# Substitutions in an antibody Fv against FliL

The target is a flagellar basal body-associated FliL family protein from Kosakonia.

Target sequence: MEISKLKNQVTHINSGKPSAAPVVEATPVYMDLDTFTVSLKPDAHDSDRILYIGLTFKVASAEAKIALEKHLPEIRSHLLVLFSQQTAAELTGDQAKALLAAKTKDAVNASLPGQHKPMVTNVLFNAFILR

Starting Fv, numbered sequentially along each chain: VH: EVQLVQSGAEVKKPGESLKISCKGSGYTFTKFNIGWVRQMPGKGLEWMGFIVPEVSITNYAPSFQGQVTISADKSISTAYLQWSSLKASDTAMYYCARLRSTGPARGLDSWGQGTLVTVSS VL: DIQMTQSPSSLSASVGDRVTITCRASQSVANNLAWYQQKPGKAPKLLIYAASNLRSGVPSRFSGSGSGTDFTLTISSLQPEDFATYYCQQYGELPYTFGQGTKVEIK

Co-folded model of the target and the binder:
Amino acid sequence: MEISKLKNQVTHINSGKPSAAPVVEATPVYMDLDTFTVSLKPDAHDSDRILYIGLTFKVASAEAKIALEKHLPEIRSHLLVLFSQQTAAELTGDQAKALLAAKTKDAVNASLPGQHKPMVTNVLFNAFILR
Amino acid sequence: EVQLVQSGAEVKKPGESLKISCKGSGYTFTKFNIGWVRQMPGKGLEWMGFIVPEVSITNYAPSFQGQVTISADKSISTAYLQWSSLKASDTAMYYCARLRSTGPARGLDSWGQGTLVTVSS
Amino acid sequence: DIQMTQSPSSLSASVGDRVTITCRASQSVANNLAWYQQKPGKAPKLLIYAASNLRSGVPSRFSGSGSGTDFTLTISSLQPEDFATYYCQQYGELPYTFGQGTKVEIK
Repeated sequence: MEISKLKNQVTHINSGKPSAAPVVEATPVYMDLDTFTVSLKPDAHDSDRILYIGLTFKVASAEAKIALEKHLPEIRSHLLVLFSQQTAAELTGDQAKALLAAKTKDAVNASLPGQHKPMVTNVLFNAFILR
Repeated sequence: EVQLVQSGAEVKKPGESLKISCKGSGYTFTKFNIGWVRQMPGKGLEWMGFIVPEVSITNYAPSFQGQVTISADKSISTAYLQWSSLKASDTAMYYCARLRSTGPARGLDSWGQGTLVTVSS
Repeated sequence: DIQMTQSPSSLSASVGDRVTITCRASQSVANNLAWYQQKPGKAPKLLIYAASNLRSGVPSRFSGSGSGTDFTLTISSLQPEDFATYYCQQYGELPYTFGQGTKVEIK
């Protein structure tokens, strides 16, 4: 009886949705950036194209968010350069957003002096418009 | 006080054109985006798209792409929604609403009073 | 497109009740979620943005929680003026999308 009750209790706990067990991962921390409006690099047959981007970062911690906010002007400057180096052809492929998200994450994490761990763990586009 | 004032109700026939307006006041118009939301009679809210007035960039939800035109005249702080050929299925309430383009995103923080468009044969 | 599913579609409650409305996104929207209240014949009104931030002027009985895909609007003590339809909206990815709405009726 005692073993049966314990087994049922364990089975019940294990069969619950993720919210029934303790959440192992830390509570997510998010940071929105002001939007970017950027003229793209021309190519042989395509010029005067504009990219409009809204970014949401998933950040490693509240401390990481504070550090990112402190260095925001430098981060924006680096991202403007990254975005302005893109061409419309590069951004129309099926994987273009995923590739740019990865480049954006790497550029932000590389911009912070003295940091050993990535402060941005994911990049989301809350707006992505190529005109 | 932030206000979005929309043009008045419209009664139209299928095939007619229409342009409705949304005038912003009490804030710097070009620092915000203007979104459009449809509400069909007795139904929920549907996102149609928005405009970035500063640079005249538009984006449409897929079901509205090619069906309507969103535009703005920043010199008079006004956004527009227009149809080249109305259908009976365009009968709805149409709201404009403002989005932040700077700082943390805050949803649709100010709404127009709505423009009722009735399209009937 | 990200689907937003609200639960329940409607509910009936008494003044003073605690009311909970849920909203589920078909994929993560981070905390880019807003809640709106719409009374009959009126434009929607923003209550909560960024999942949990109460807009200035909104009564403190309203609160929001959640992140990623699962979100909750709570009214801690329902008042007669809270009779309305409530909508969630994600703005984490274009096109932005609304939930289908939850009608709250006061008994």

All structures and effects on binding here are a prediction model's presumably reasonable guesses, not measurements.

## CDR-H3 and the light-chain loops

Mutant 1. Could heavy-chain R106K + light-chain N32L + Y91F weaken the predicted interaction? Arg106 has no stable target contact, Asn32 hydrogen-bonds to target Thr56, and Tyr91 grazes target Asn126.

Result: Unlikely; it is predicted to strengthen it greatly, and all three substitutions enter the parent sequence. Leu32 gives up the hydrogen bond and rests against Asn126, Phe91 still grazes that residue, and Lys106 stays out of steady contact. Heavy-chain Ala105 loses a backbone hydrogen bond to target Asp32. Leucine's packing may outweigh the lost bonds, but no substitution can be credited individually.

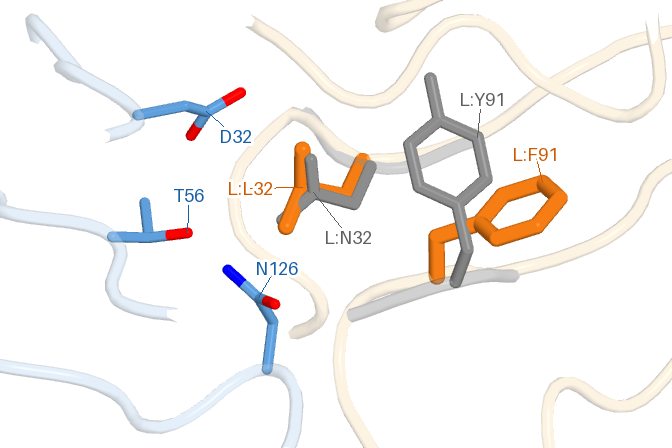
Light-chain N32L + Y91F with target Asp32, Thr56 and Asn126; old side chains are gray, new ones orange and target residues blue. Dashes in these pictures mark polar contacts in a single prediction; the text goes by what most predictions agree on, which may be fewer bonds.

Mutant 2. Heavy-chain Ala105 now only brushes target Asp32. Does A105G weaken predicted binding?

Result: Yes, severely. The model finds no reliable placement for the mutant. Glycine allows more backbone conformations than alanine, so the lost methyl group may have helped hold CDR-H3 in shape.

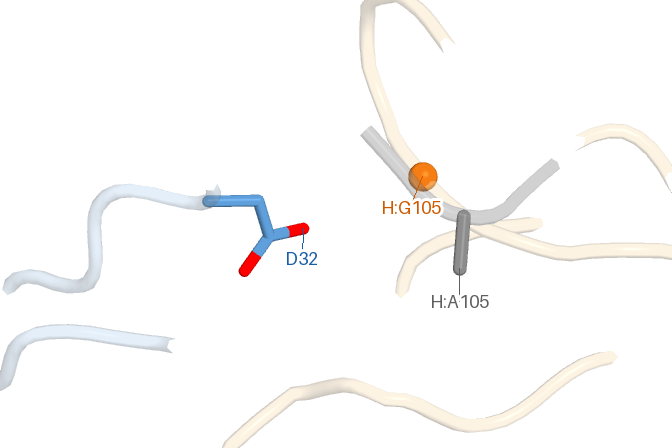
Heavy-chain A105G laid onto the parent's pose, with target Asp32.

Mutant 3. Does heavy-chain P104F + light-chain N31L + Y96I raise, lower or preserve modelled binding? Pro104 lies against target Asp32 and Asn31 against target Tyr30, while Tyr96 hydrogen-bonds to the backbone of target Asn126.

Result: It lowers it sharply. Leu31 keeps the Tyr30 contact, but Phe104 only skims Asp32, and Ile96, which has no hydroxyl, disengages. Losing either the hydrogen bond or proline's stiffness could be responsible.

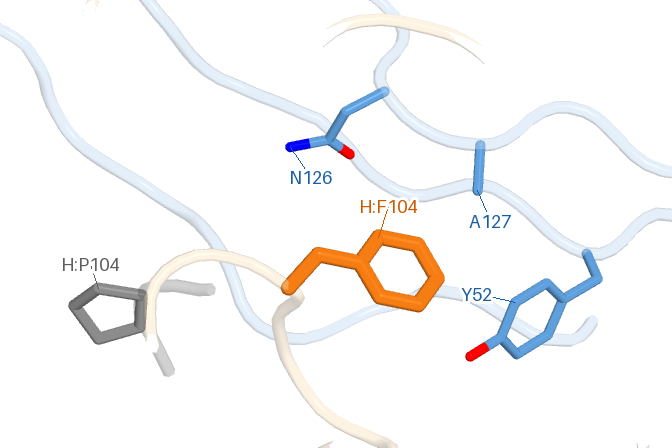
Heavy-chain P104F with target Tyr52, Asn126 and Ala127, the parent laid onto the mutant's pose.

Mutant 4. After heavy-chain P104G alone, which replaces the proline resting on target Asp32, is the Fv predicted to bind more or less avidly?

Result: Much less avidly, it seems. Gly104 makes no lasting contact, the Fv shifts, and heavy-chain Ser101 loses its backbone hydrogen bond to target Thr35. That loss three residues away suggests that the proline ring braces the surrounding loop.

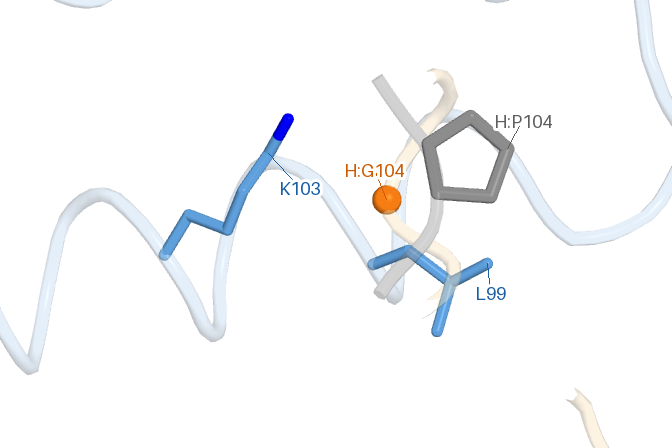
Heavy-chain P104G with target Leu99 and Lys103, the parent laid onto the mutant's pose.

## Around target Tyr52, Ile129 and Arg131

Mutant 5. Should we expect heavy-chain V52L + light-chain G92S + L94Y to boost binding? Val52 sits against target Tyr52, Gly92 lightly touches target Phe125 and Asn126, and Leu94 covers target Ala127 and Ile129.

Result: No, expect a steep decline. No trustworthy pose emerges, so the new contacts are unknown. All three replacements add bulk and may crowd the target's strands, though their effects cannot be separated.

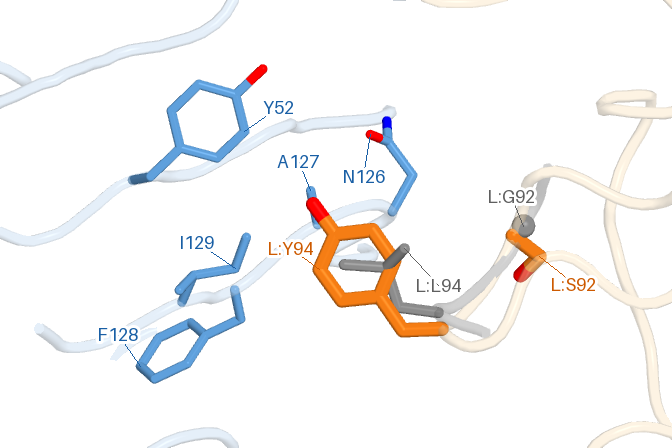
Light-chain G92S + L94Y laid onto the parent's pose, with target Tyr52, Asn126, Ala127, Phe128 and Ile129.

Mutant 6. Does heavy-chain F50N + V55T + light-chain E93A represent an improvement in predicted binding? Phe50 leans on target Ile129, Val55 meets target Thr37 and forms a backbone hydrogen bond to target Arg131, and Glu93 grazes target Asn126.

Result: No, a large regression. The Fv docks differently, with Asn50 and Thr55 disengaged and Ala93 against target Val29. Making two hydrophobic contact residues polar plausibly undermines the original fit, and losing the glutamate may contribute.

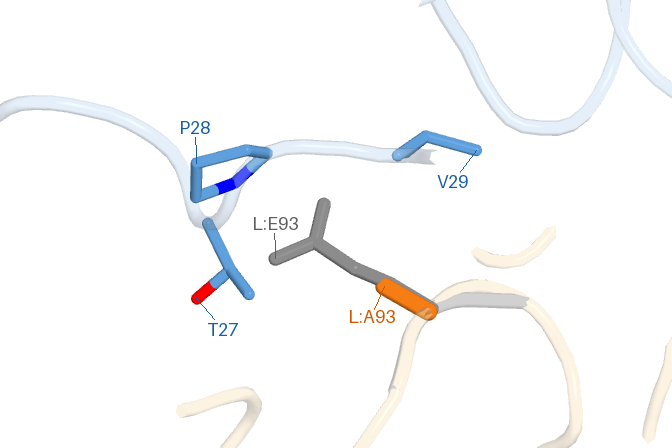
Light-chain E93A with target Thr27, Pro28 and Val29, the parent laid onto the mutant's pose.

Mutant 7. Could heavy-chain N33P + T102R + light-chain N31S weaken the modelled interaction? Asn33 hydrogen-bonds to target Tyr52, Thr102 rests on target Asp34, and Asn31 lies against target Tyr30.

Result: Unlikely; it is predicted to stay similar, and the parent sequence is kept. Each new residue only brushes the old partner, and heavy-chain Ser101 loses its bond to target Thr35. New packing may compensate: heavy-chain Ile57 reaches target Ile50, and light-chain Leu32 reaches target Asp32.

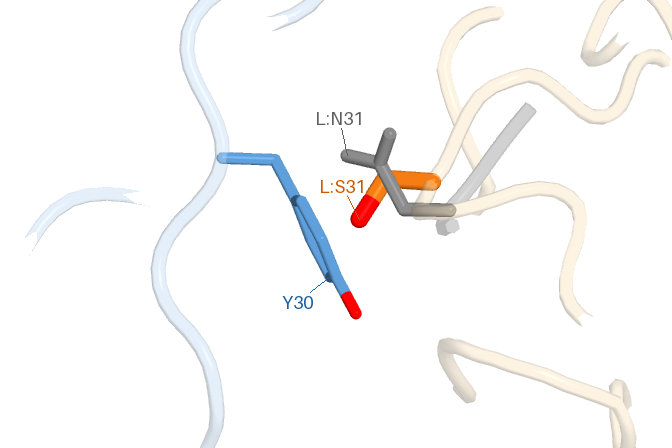
Light-chain N31S with target Tyr30.

Mutant 8. Heavy-chain Ser56 makes only glancing contact with target Arg131. Does S56E weaken predicted binding?

Result: No, it strengthens it, and S56E joins the parent sequence. Glu56 also makes only glancing contact, so the contacts do not explain the gain. Longer-range attraction between its carboxylate and the positive arginine is one possibility.

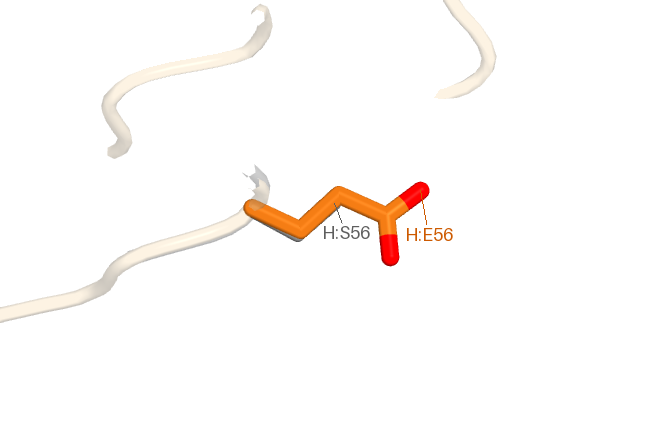
Heavy-chain S56E, with no target residue near enough to draw.

Mutant 9. Heavy-chain Ser101 now just skims target Thr35 and Tyr52. Does S101N raise, lower or preserve computed binding?

Result: It lowers it. Asn101 does settle against Thr35, so closer contact is not necessarily a benefit. Perhaps the larger amide sheds water without gaining a hydrogen bond in return.

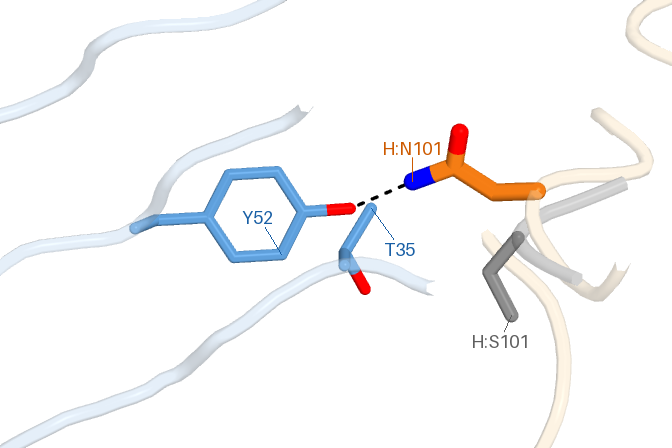
Heavy-chain S101N with target Thr35 and Tyr52.

Mutant 10. After heavy-chain N33P alone, which replaces the asparagine hydrogen-bonded to target Tyr52, is the Fv expected to bind more or less avidly?

Result: Apparently neither; predicted binding looks unchanged, and the parent sequence keeps Asn33. Pro33 retains only a faint contact with the tyrosine. Together with mutant 7, this suggests that the hydrogen bond contributes little net stability.

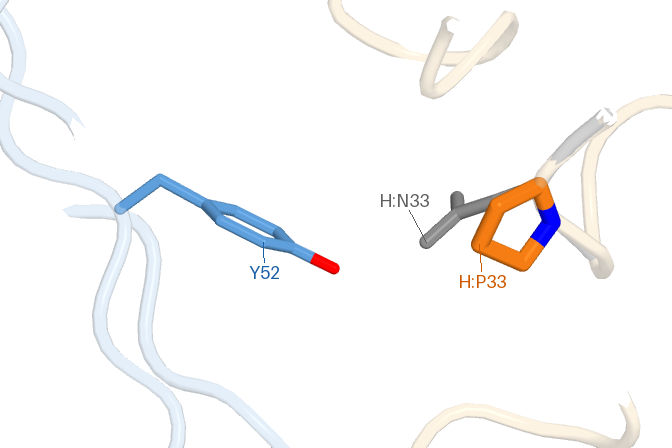
Heavy-chain N33P with target Tyr52.

Mutant 11. Should we expect heavy-chain V52I + S101D + light-chain G92A to boost binding? Val52 rests on target Tyr52, Ser101 skims target Thr35 and Tyr52, and Gly92 brushes target Leu124, Phe125 and Asn126.

Result: No, expect a large decline. The Fv adopts another pose, with Ile52 against target Asp106 and Ala107, Asp101 near the like charge of that same Asp106, and Ala92 grazing target Pro118. Crowding, or an added negative charge near target Asp32 and Asp34, might disfavor the original pose, but no cause is isolated.

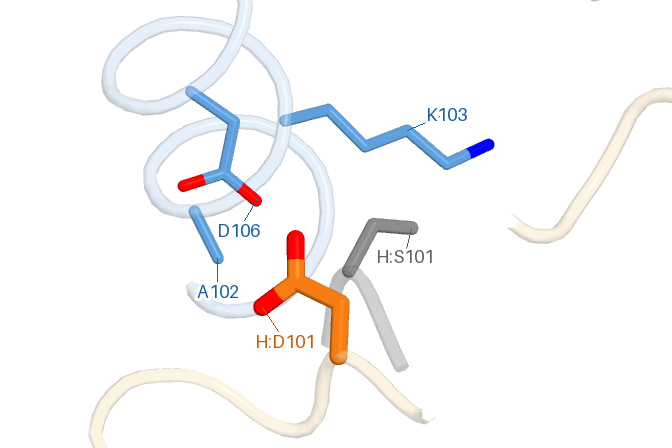
Heavy-chain S101D with target Ala102, Lys103 and Asp106, the parent laid onto the mutant's pose.

## The loops facing target Asp32 and Asn126

Mutant 12. In the current parent sequence, heavy-chain Pro104 touches target Asp32 only lightly. Does P104I represent an improvement in predicted binding?

Result: No, a regression. Ile104 holds no stable contact. The loss is milder than with glycine in mutant 4, perhaps because branched isoleucine supplies part of the backbone restraint that proline provides.

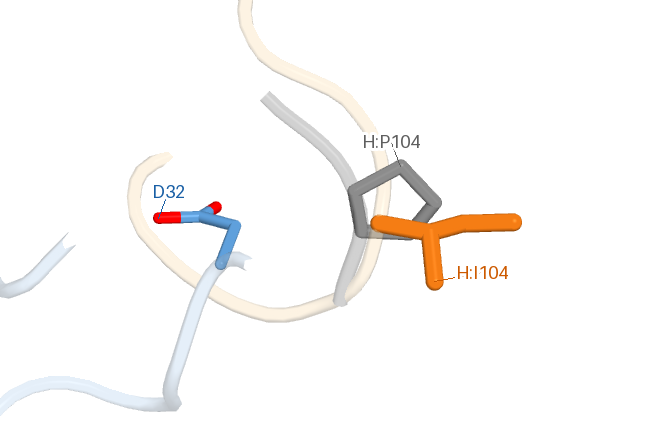
Heavy-chain P104I with target Asp32.

Mutant 13. Light-chain Glu93 grazes target Phe125 and Asn126. Could E93K weaken the modelled interaction?

Result: Yes, it likely weakens it greatly. Lys93 finds no steady partner, and the Fv shifts on the target. The charge reversal may upset the wider electrostatic match, but the glutamate's faint contacts do not account for so large an effect.

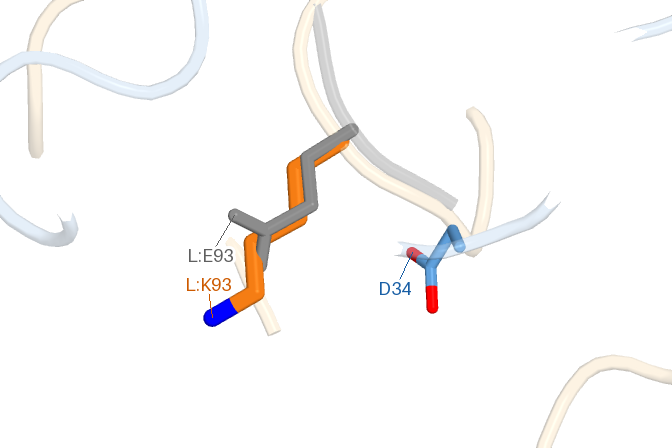
Light-chain E93K with target Asp34, the parent laid onto the mutant's pose.

Mutant 14. Does heavy-chain E56G + P104G + A105G weaken predicted binding? Glu56 just reaches target Arg131, while Pro104 and Ala105 both brush target Asp32.

Result: Yes, drastically. The model cannot place the Fv with confidence. Each CDR-H3 glycine is already costly alone, so a slack loop is a reasonable explanation, and the share due to E56G is unknown.

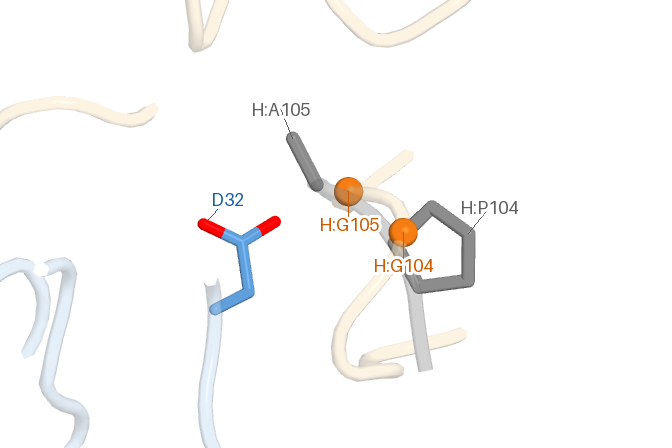
Heavy-chain P104G + A105G laid onto the parent's pose, with target Asp32.

Mutant 15. With heavy-chain Glu56 in place and Pro104 lightly touching target Asp32, does heavy-chain P104G alone raise, lower or preserve computed binding?

Result: It lowers it sharply, leaving no dependable pose. The gain from Glu56 does not rescue this substitution, which again suggests that the loop relies on proline for its shape.

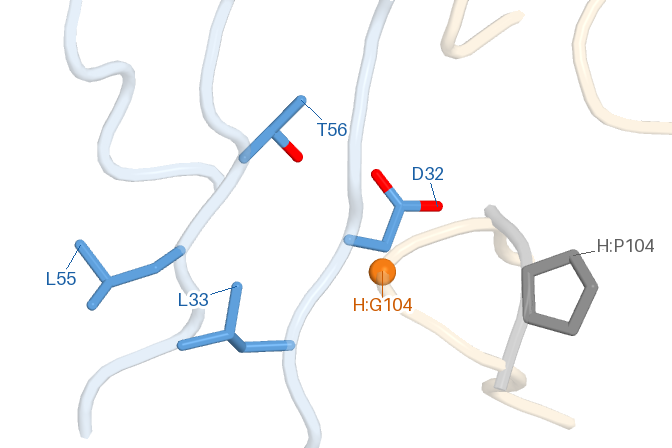
Heavy-chain P104G laid onto the parent's pose, with target Asp32, Leu33, Leu55 and Thr56.

## The whole interface

The best design is mutant 8, which carries heavy-chain S56E + R106K and light-chain N32L + Y91F. It has a confidently modelled interface and is predicted to bind far better than the starting Fv.

Final sequence: VH: EVQLVQSGAEVKKPGESLKISCKGSGYTFTKFNIGWVRQMPGKGLEWMGFIVPEVEITNYAPSFQGQVTISADKSISTAYLQWSSLKASDTAMYYCARLRSTGPAKGLDSWGQGTLVTVSS VL: DIQMTQSPSSLSASVGDRVTITCRASQSVANLLAWYQQKPGKAPKLLIYAASNLRSGVPSRFSGSGSGTDFTLTISSLQPEDFATYYCQQFGELPYTFGQGTKVEIK

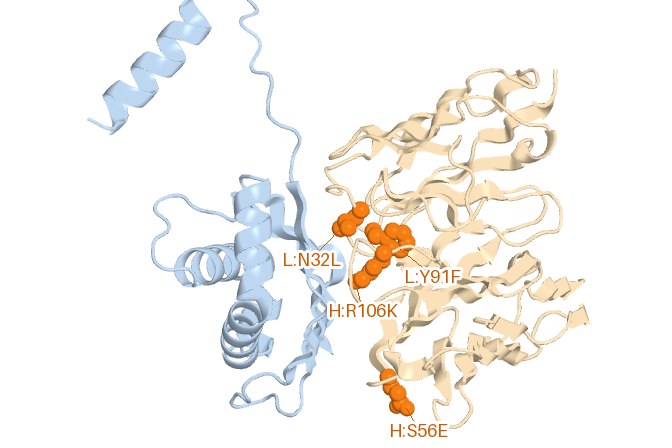
The final complex, with the target pale blue, the Fv pale orange and side chains that differ from the start as orange spheres.

The predictions favor a largely hydrophobic surface against the target's strands. Heavy-chain Phe50, Ile57 and Asn59 join light-chain Leu94 around target Ile129, while heavy-chain Val52 and Val55 meet target Tyr52 and Thr37, respectively. Light-chain Ala30 and Asn31 cover target Tyr30. Target Asn126 receives packing from light-chain Leu32 and a hydrogen bond to its backbone from light-chain Tyr96. None of these positions is varied alone, so their individual needs are inferred.

Along the target loop, where heavy-chain Thr102 and the backbone of Gly103 engage target Asp34, single substitutions give firmer guidance. The predictions favor a small serine at heavy-chain 101, proline at 104 and alanine over glycine at 105. At the margins, they prefer glutamate at heavy-chain 56 and light-chain 93, while heavy-chain 33 accepts asparagine or proline.

They disfavor glycine at heavy-chain 104 or 105 and lysine at light-chain 93. Less certainly, since these come only in combinations, they also disfavor polar residues at heavy-chain 50 and 55, loss of light-chain Tyr96, and extra bulk at heavy-chain 52 or light-chain 92 and 94.